# Mutating a nanobody against a BON domain

The target is a BON domain-containing protein from Actinomycetota, and the sequence used may be just one domain of it. The binding site lies across two helices and the loops beside them. Every structure and outcome described here was computed, and none was measured in an experiment.

Target sequence: MTDAPGPYREESLRQALATDPRVMEQELDVSIAGDRVVISGTVPTEDRRAAVTEVARERFPDLQVDNRTIVPTLPASGGEERVT

Starting nanobody, 125 residues: QVQLVESGGGVVQTGDSLMLSCTVSGHISSIFGMGWFRQTPRKQREFVAAIFVETGITIYGNSVKGRFTVSRDNAKNMVYLRMNSLKPEDTAVYFCAVEGPLRTSSGPPIFIEYWGQGTQVTVSS

The predicted pose of the binder on its target:
């Protein structure tokens, strides 16, 4: 009964996350149930992880955001962050 | 001010095809998504189809998937709905809608929706 609005809102947020310069991640999973959105997957930096929450709240201020994205830790000799 | 004008509605027979068009005019700084909704007197407004401007990705309501195609003209802020294999249950007023962020003088952008007046599609058995 409510499936049509849910799939549209999920894809709309996925599109916002894919195209917003602060995030630009196309492989994140978005699940909306009731007034809650769960976002999961991998982002390259803590700044981008924080931006995921910001974009979600700006796009859908009526949803409670549960940001479950992870910033992977890579064994790197230089300690440098990737820029994407 | 933004204005949406639908065209292409009418009366057709079961199995026919029909194409709706929507022209978006006025000053809109960015459009994020464009789409189609429909309304019958006895039901809530139903999502039909949408296209996201930046990526070109399309999504469809379950009742129209495989029969309807949404597309847009990038240069002209137009969105189309091609409806194939029409059924009496597709009878409705079809609304074009667009949404996108509106930049304000201060604060975060807000998303605004604009809606057309609707065009009647009637599918006879």
């Amino acid at each position: 009964m409510t499936d049509a609005p849910g799939p549209y809102r999920e894809e709309s947020l996925r599109q916002a996350l894919a195209t917003d310069p602060r995030v630009m991640e196309q492989e994140l999973d978005v699940s909306i149930a009731g007034d809650r959105v769960v976002i999961s997957g991998t982002v390259p930096t803590e700044d981008r992880r924080a931006a995921v929450t910001e974009v979600a709240r700006e796009r859908f201020p009526d949803l409670q955001v549960d940001n479950r994205t992870i910033v992977p830790t890579l064994p790197a000799s230089g300690g440098e962050e990737r820029v994407t | 001010q933004v204005q949406l004008v639908e065209s292409g509605g009418g009366v057709v027979q079961t199995g026919d095809s029909l194409m709706l068009s929507c022209t978006v005019s006025g000053h809109i700084s960015s459009i994020f998504g464009m789409g189609w909704f429909r309304q019958t007197p006895r039901k809530q407004r139903e999502f039909v189809a949408a296209i996201f401007v930046e990526t070109g990705i399309t999504i469809y309501g379950n009742s129209v998937k495989g029969r309807f195609t949404v597309s847009r003209d990038n240069a002209k802020n137009m969105v189309y709905l091609r409806m194939n294999s029409l059924k009496p249950e597709d009878t409705a007023v079809y609304f074009c809608a667009v949404e996108g962020p509106l930049r304000t003088s201060s604060g975060p952008p807000i998303f605004i929706e604009y809606w057309g007046q609707g065009t009647q599609v009637t599918v006879s058995s």

Residues are numbered sequentially along each chain, without an antibody numbering scheme.

At the start, the binder's Phe32 in CDR1 lay against the target's Gln15 and Ala16, and framework Phe47 against Ala4. From CDR2, Ala50, Phe52 and Ile57 covered the helix bearing Tyr8, Glu11, Ser12 and Gln15. CDR3 reached Tyr8 and, on the other helix, Arg59. Each trial mutated the best design so far, called the incumbent, and was compared with it. Mutations always refer to the binder.

## Trial 1: Glu99 to Thr and Phe111 to Tyr

With Glu99 changed to Thr and Phe111 to Tyr, interaction with the target was predicted to be strongly disfavoured. In CDR3, Glu99 had hydrogen-bonded to the target's Tyr8 and formed a salt bridge with Arg59, against which Phe111 also rested. The variant could not be placed reliably on the target. Disturbing both partners of Arg59 at once may have been too much, and the starting design remained the incumbent.

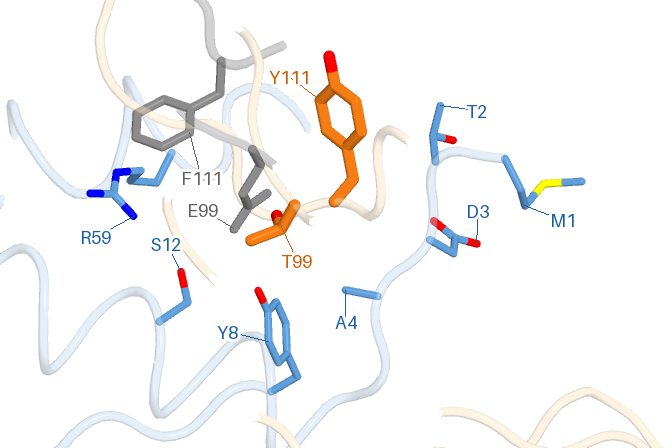
Glu99 to Thr and Phe111 to Tyr near the target's Tyr8, Ser12 and Arg59, with old side chains gray, new ones orange and target residues blue. Here and below, any dashes link polar atoms that lie close in one sampled model; the discussion ignores those that don't recur across predictions.

## Trial 2: Pro101 to Arg and Pro108 to Arg

On mutating Pro101 and Pro108 to Arg, predicted affinity increased. Pro101 had made no lasting contact, whereas Arg101 hydrogen-bonded to the target's Thr19. Pro108 had only grazed the target's Glu58, and Arg108 lay against it. Long, positive side chains plausibly suited this polar, partly acidic surface, although the binder's Arg103 now sat near the like charge of the target's Arg22. Both CDR3 mutations were carried forward and shared the credit.

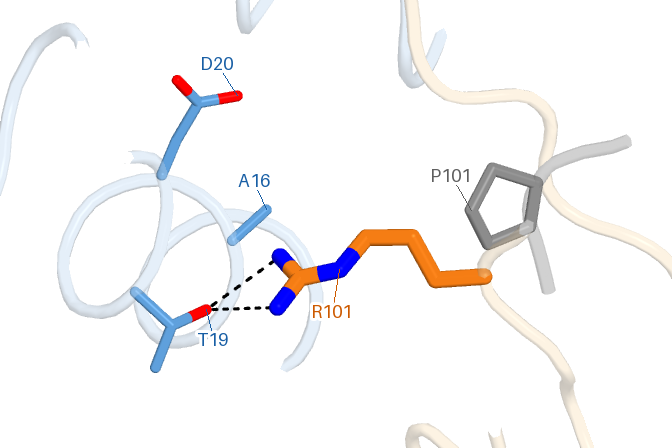
Pro101 to Arg beside the target's Ala16, Thr19 and Asp20.

## Trial 3: Glu99 to Thr

Engineering Glu99 to Thr on its own made the binder a tighter partner in the prediction. Thr99 kept the hydrogen bond to the target's Tyr8 and gave up the salt bridge with Arg59, which the binder's Glu113 took over. The binder's Phe111 also reached Glu58, while its Ile59 lost touch with Tyr8. The charge at position 99 thus seemed dispensable once another acid could serve Arg59. Thr99 joined the incumbent.

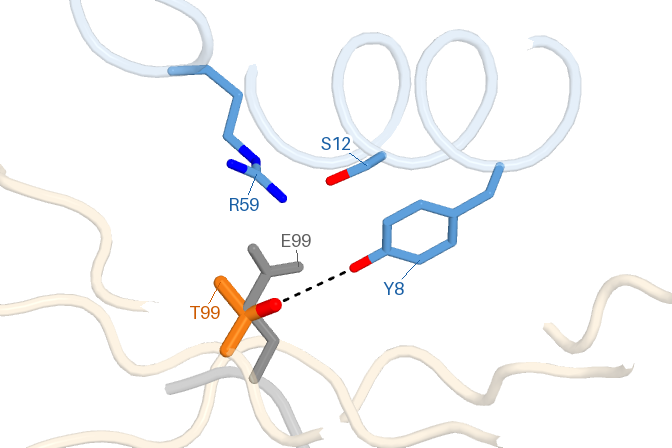
Glu99 to Thr among the target's Tyr8, Ser12 and Arg59.

## Trial 4: Phe111 to Tyr

Under the Phe111 to Tyr variant, the modelled interaction was essentially unaffected. Either ring lay against the target's Glu58 and Arg59, and the added hydroxyl found no new partner. The incumbent kept Phe111. This variant contained both mutations from trial 1, so their poor showing there apparently depended on the rest of the loop.

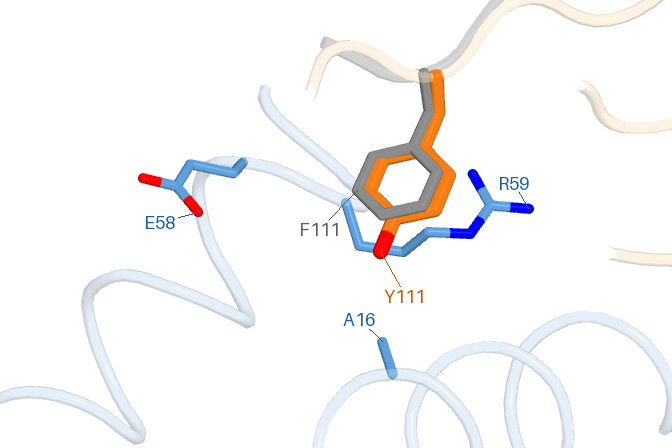
Phe111 to Tyr next to the target's Ala16, Glu58 and Arg59.

## Trial 5: Pro109 to Ser and Phe111 to Tyr

With Pro109 mutated to Ser and Phe111 to Tyr, computed affinity rose. Pro109 had simply leaned on the target's Glu58. Ser109 hydrogen-bonded to Asp20 and made a backbone hydrogen bond with Glu58, while Tyr111 kept the ring's existing contacts. Nearby, the binder's Arg103 settled against Pro21, and Gly107 gained a backbone hydrogen bond with Arg22.

Since Tyr111 alone had been neutral, serine was the likelier cause: unlike proline, it offers both a hydroxyl and a backbone NH. Both mutations were carried forward.

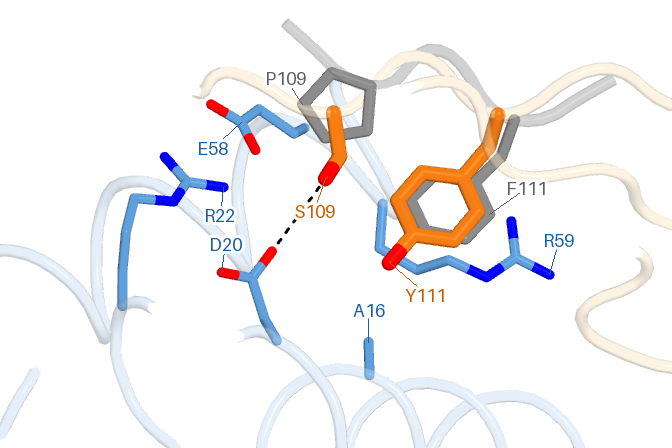
Pro109 to Ser and Phe111 to Tyr with the target's Asp20, Arg22, Glu58 and Arg59.

## Trial 6: Gly107 to Ala and Tyr111 to Leu

Changing Gly107 to Ala and Tyr111 to Leu gave a far looser predicted partner. Ala107 lost the backbone bond to the target's Arg22 and merely brushed Pro21, while Leu111 held Arg59 but not Glu58. The binder's Arg103 lost both its salt bridge with Asp20 and its contact with Pro21. New contacts from Phe37 to the target's Pro5 and Thr99 to Tyr8 did not compensate. The loop may have needed glycine's backbone freedom, a broad ring at 111, or both, and the incumbent stood.

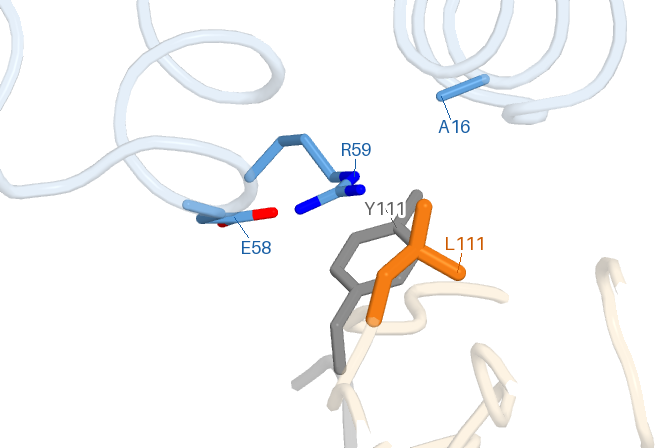
Tyr111 to Leu beside the target's Ala16, Glu58 and Arg59.

## Trial 7: Arg108 to Tyr

Under the Arg108 to Tyr variant, interaction was predicted to be heavily disfavoured. In the incumbent, Arg108 formed a salt bridge with the target's Glu58, which neutral tyrosine cannot do. No dependable binding arrangement emerged, suggesting that this charge pair helped anchor CDR3. Arg108 stayed.

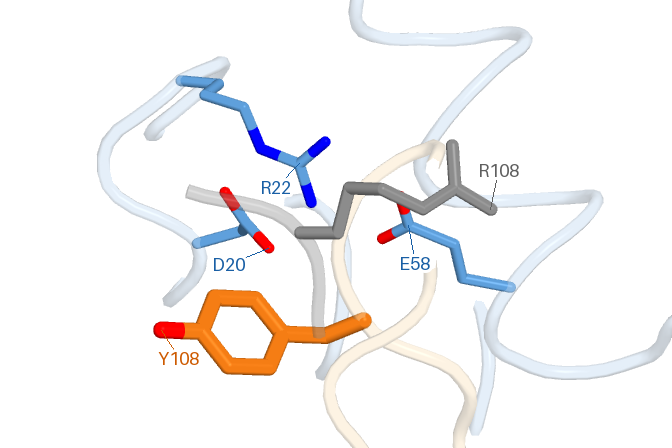
Arg108 to Tyr, laid onto the incumbent's pose, near the target's Asp20, Arg22 and Glu58.

## Trial 8: Ile57 to Thr and Arg108 to Tyr

When Ile57 became Thr and Arg108 became Tyr, expected affinity fell sharply. Ile57 in CDR2 had rested on the target's Glu11 and Gln15, and threonine offers less hydrophobic surface. The variant's placement was uncertain, but Tyr108 alone had already had that effect, so little was learned about position 57. Neither mutation was kept.

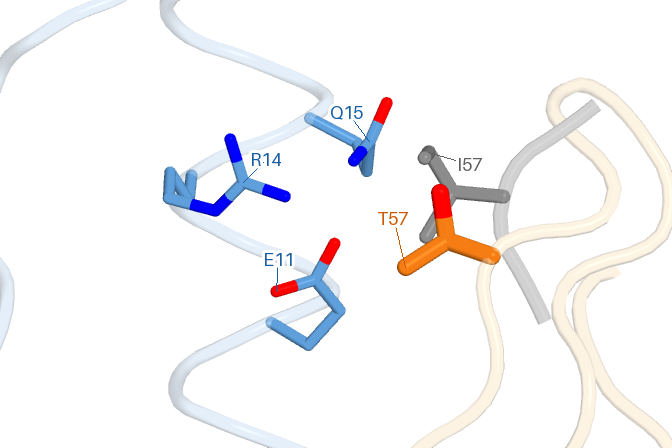
Ile57 to Thr near the target's Glu11, Arg14 and Gln15.

## Trial 9: Phe52 to Leu and Tyr111 to Ile

With Phe52 to Leu and Tyr111 to Ile built in, the binder was modelled as a much looser partner. Phe52 had covered the target's Glu11, Ser12 and Gln15, and Tyr111 had covered Glu58 and Arg59. The variant found no convincing position. Smaller branched side chains may have failed to replace the flat rings against the two helices, though either mutation could have been responsible. The incumbent was retained.

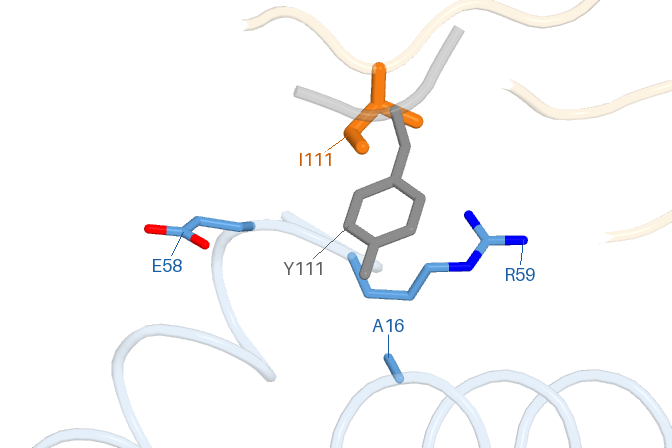
Tyr111 to Ile, superimposed on the incumbent's pose, with the target's Ala16, Glu58 and Arg59.

## Trial 10: Arg101 to Asp and Gly107 to Leu

The variant carrying Arg101 to Asp and Gly107 to Leu was strongly disfavoured in the prediction. Arg101 had hydrogen-bonded to the target's Thr19, and Gly107 to Arg22 through the backbone. No trustworthy complex was obtained. Aspartate may have been repelled by the target's nearby Asp20, and leucine may have distorted the loop at 107. The two effects could not be separated, and both mutations were dropped.

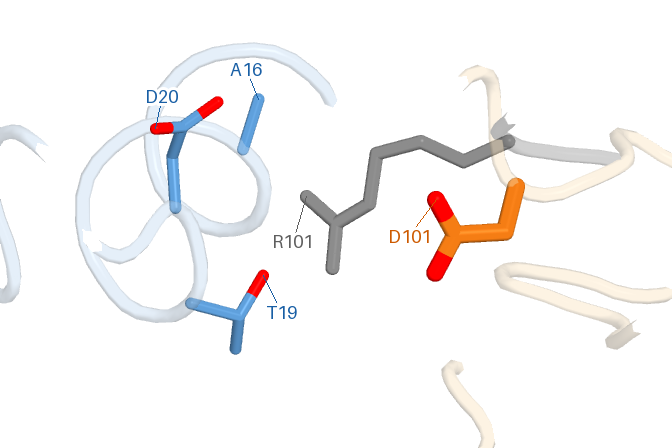
Arg101 to Asp, laid onto the incumbent's pose, beside the target's Ala16, Thr19 and Asp20.

## Trial 11: Arg108 to Pro

On returning Arg108 to Pro, predicted affinity decreased steeply. Proline could not form the salt bridge with the target's Glu58, and the binder's position became unclear. The starting design had docked with proline here, so the reworked loop seemed to have come to depend on arginine. The incumbent was unchanged.

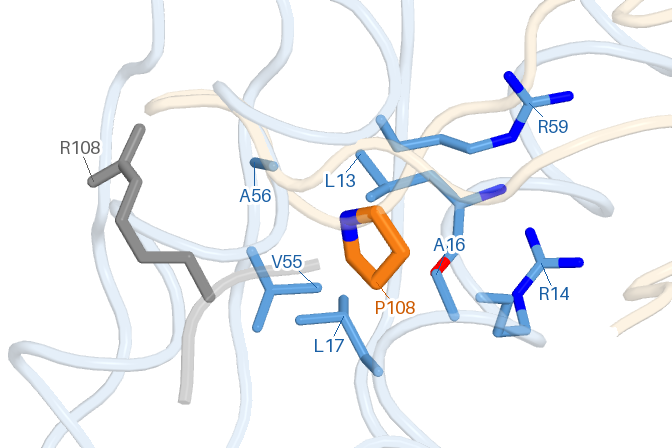
Arg108 to Pro, overlaid on the incumbent's pose, with the target's Ala16, Leu17, Val55 and Arg59.

## Trial 12: Ile57 to Glu and Arg108 to Trp

Engineering Ile57 to Glu and Arg108 to Trp produced a far weaker partner by computation, with no well-defined complex. Glu57 would have put a negative charge next to the target's Glu11, where isoleucine had packed. Trp108 removed the charge that paired with Glu58, which by the earlier trials could have been enough on its own. Neither was adopted.

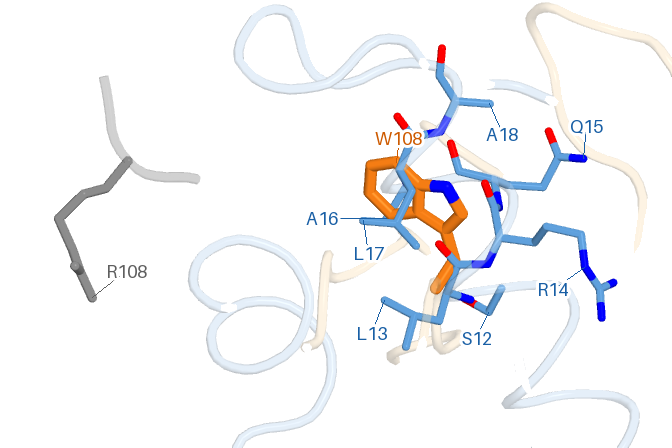
Arg108 to Trp, laid onto the incumbent's pose, with the target's helix from Ser12 to Ala18.

## Trial 13: Arg103 to Tyr and Ser109 to Pro

With Arg103 mutated to Tyr and Ser109 to Pro, the modelled interaction was disfavoured. Tyr103 removed the like-charge pairing with the target's Arg22, but it lost the salt bridge with Asp20 and only skimmed that residue and Pro21. Pro109 touched Glu58 without serine's hydrogen bonds, and Gly107 let go of Arg22.

The binder's Phe37, Phe47 and Thr99 gained contacts with Pro5, Pro7 and Tyr8, respectively. The polar network around Asp20 appeared to be worth more than these gains, and the incumbent held.

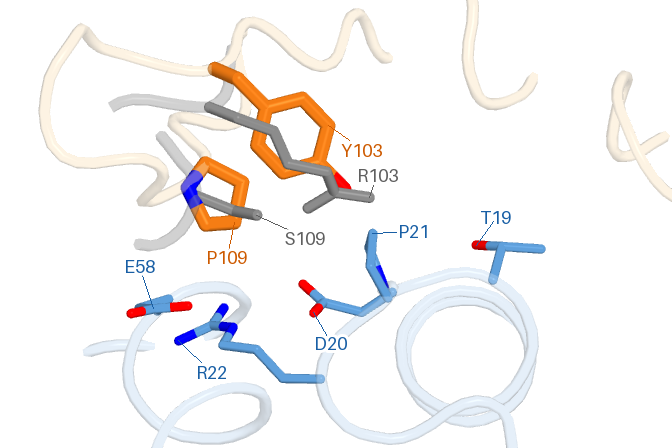
Arg103 to Tyr and Ser109 to Pro near the target's Asp20, Pro21, Arg22 and Glu58.

## Trial 14: Met34 to Val and Tyr111 to Phe

After Met34 was changed to Val and Tyr111 to Phe, computed affinity dropped greatly. Neither residue at 34, in CDR1, made lasting contact with the target, and Phe111 kept Glu58 and Arg59 while adding Ala16. In CDR2, Glu54 left the target's Thr19, and Thr55 and Ile57 stopped packing against Gln15. Meanwhile Thr55 gained a hydrogen bond to Glu11, and Arg101 a salt bridge with Asp20.

The contacts did not readily explain so large a loss. Position 34 usually faces the nanobody's core, so valine may have shifted the loops from beneath, but it was never tested alone. Both mutations were discarded.

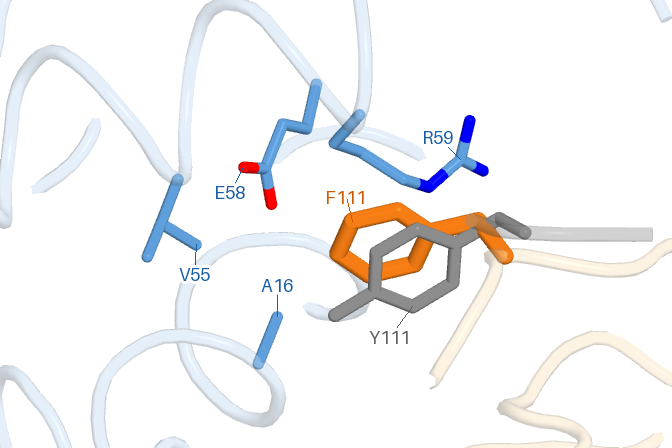
Tyr111 to Phe among the target's Ala16, Val55, Glu58 and Arg59.

## Trial 15: Ala50 to Val

Introducing Ala50 to Val left the binder an essentially unchanged partner in the prediction. Both side chains met the target's Tyr8 from CDR2. There seemed to be room for a slightly larger hydrophobic group but no reward for it, so Ala50 remained.

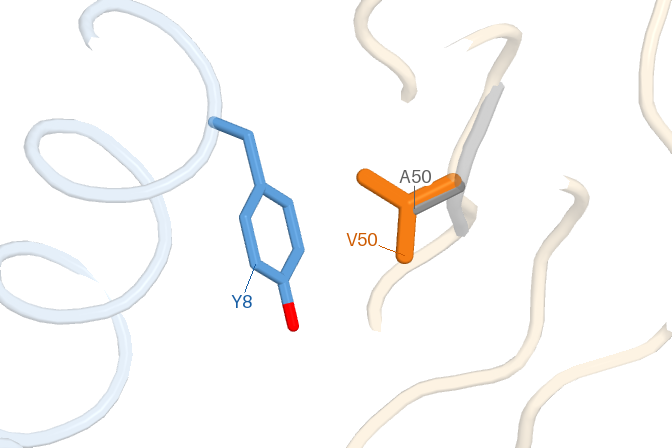
Ala50 to Val against the target's Tyr8.

## Trial 16: Ser109 to Gly

Under the Ser109 to Gly variant, binding was predicted to be severely disfavoured, and no reliable placement was found. Ser109 had bridged the target's Asp20 and Glu58. Glycine keeps a backbone NH but lacks the hydroxyl. Since designs with Pro109 had docked without that hydroxyl, added flexibility probably contributed too. Ser109 was retained.

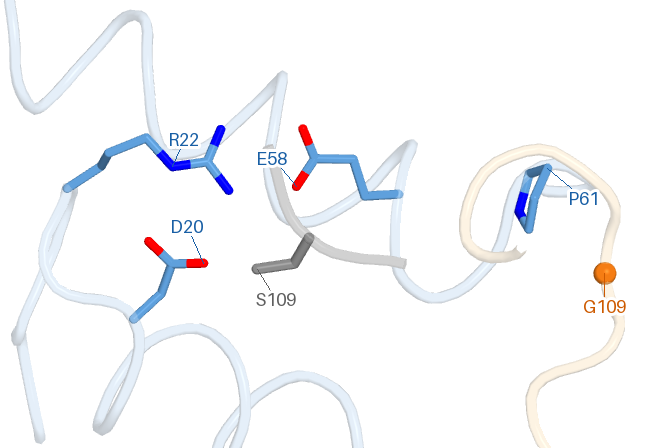
Ser109 to Gly, superimposed on the incumbent's pose, near the target's Asp20, Arg22 and Glu58.

## Trial 17: Thr99 to Tyr

With Thr99 changed to Tyr, expected affinity fell a long way. In the incumbent, Thr99 only lightly touched the target's Tyr8 and Arg59, yet the variant could not be docked with any certainty. Both glutamate and threonine had fitted here, so the bulky ring probably crowded the interface. The incumbent kept Thr99.

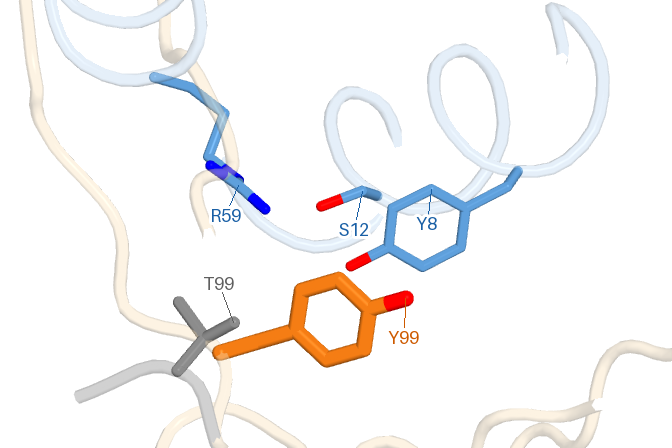
Thr99 to Tyr, laid onto the incumbent's pose, with the target's Tyr8, Ser12 and Arg59.

## The resulting design

The best design overall came from trial 5. It carried Glu99 to Thr, Pro101 to Arg, Pro108 to Arg, Pro109 to Ser and Phe111 to Tyr, all in CDR3. It was predicted to bind far better than the starting nanobody, with a confidently modelled interface.

Final sequence: QVQLVESGGGVVQTGDSLMLSCTVSGHISSIFGMGWFRQTPRKQREFVAAIFVETGITIYGNSVKGRFTVSRDNAKNMVYLRMNSLKPEDTAVYFCAVTGRLRTSSGRSIYIEYWGQGTQVTVSS

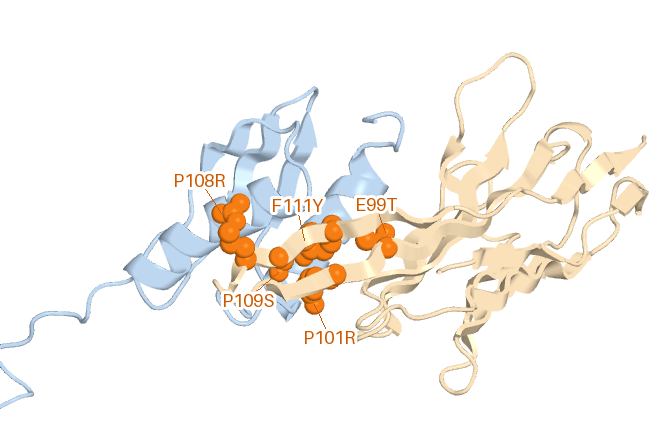
The whole final complex, with the target pale blue, the binder pale orange and side chains that differ from the start as orange spheres.

## What this target wants from a binder

The predictions favoured a largely hydrophobic face against the target's helix from Pro7 to Ala16 and the loop before it, supplied by the binder's Phe32, Phe37, Phe47, Ala50, Phe52, Ile57 and Ile59. Position 50 accepted alanine or valine, while the others were not tested individually.

For the target's Thr19 to Arg22, Glu58 and Arg59, they favoured a polar, positively charged CDR3. The clearest preferences were for Arg108, pairing with Glu58, and Ser109, linking Asp20 to Glu58, along with a compact threonine at 99. Glu113 supplied the acid for Arg59. Evidence from paired mutations also supported Arg101 by Thr19, Arg103 by Asp20, glycine at 107 by Arg22, and an aromatic ring at 111 over Glu58 and Arg59.

The predictions argued against losing the charge at 108, placing glycine at 109 or adding a bulky ring at 99. Less certainly, they argued against side chains at 107, aliphatic replacements for the rings at 52 and 111, acids at 57 or 101, and shrinking Met34.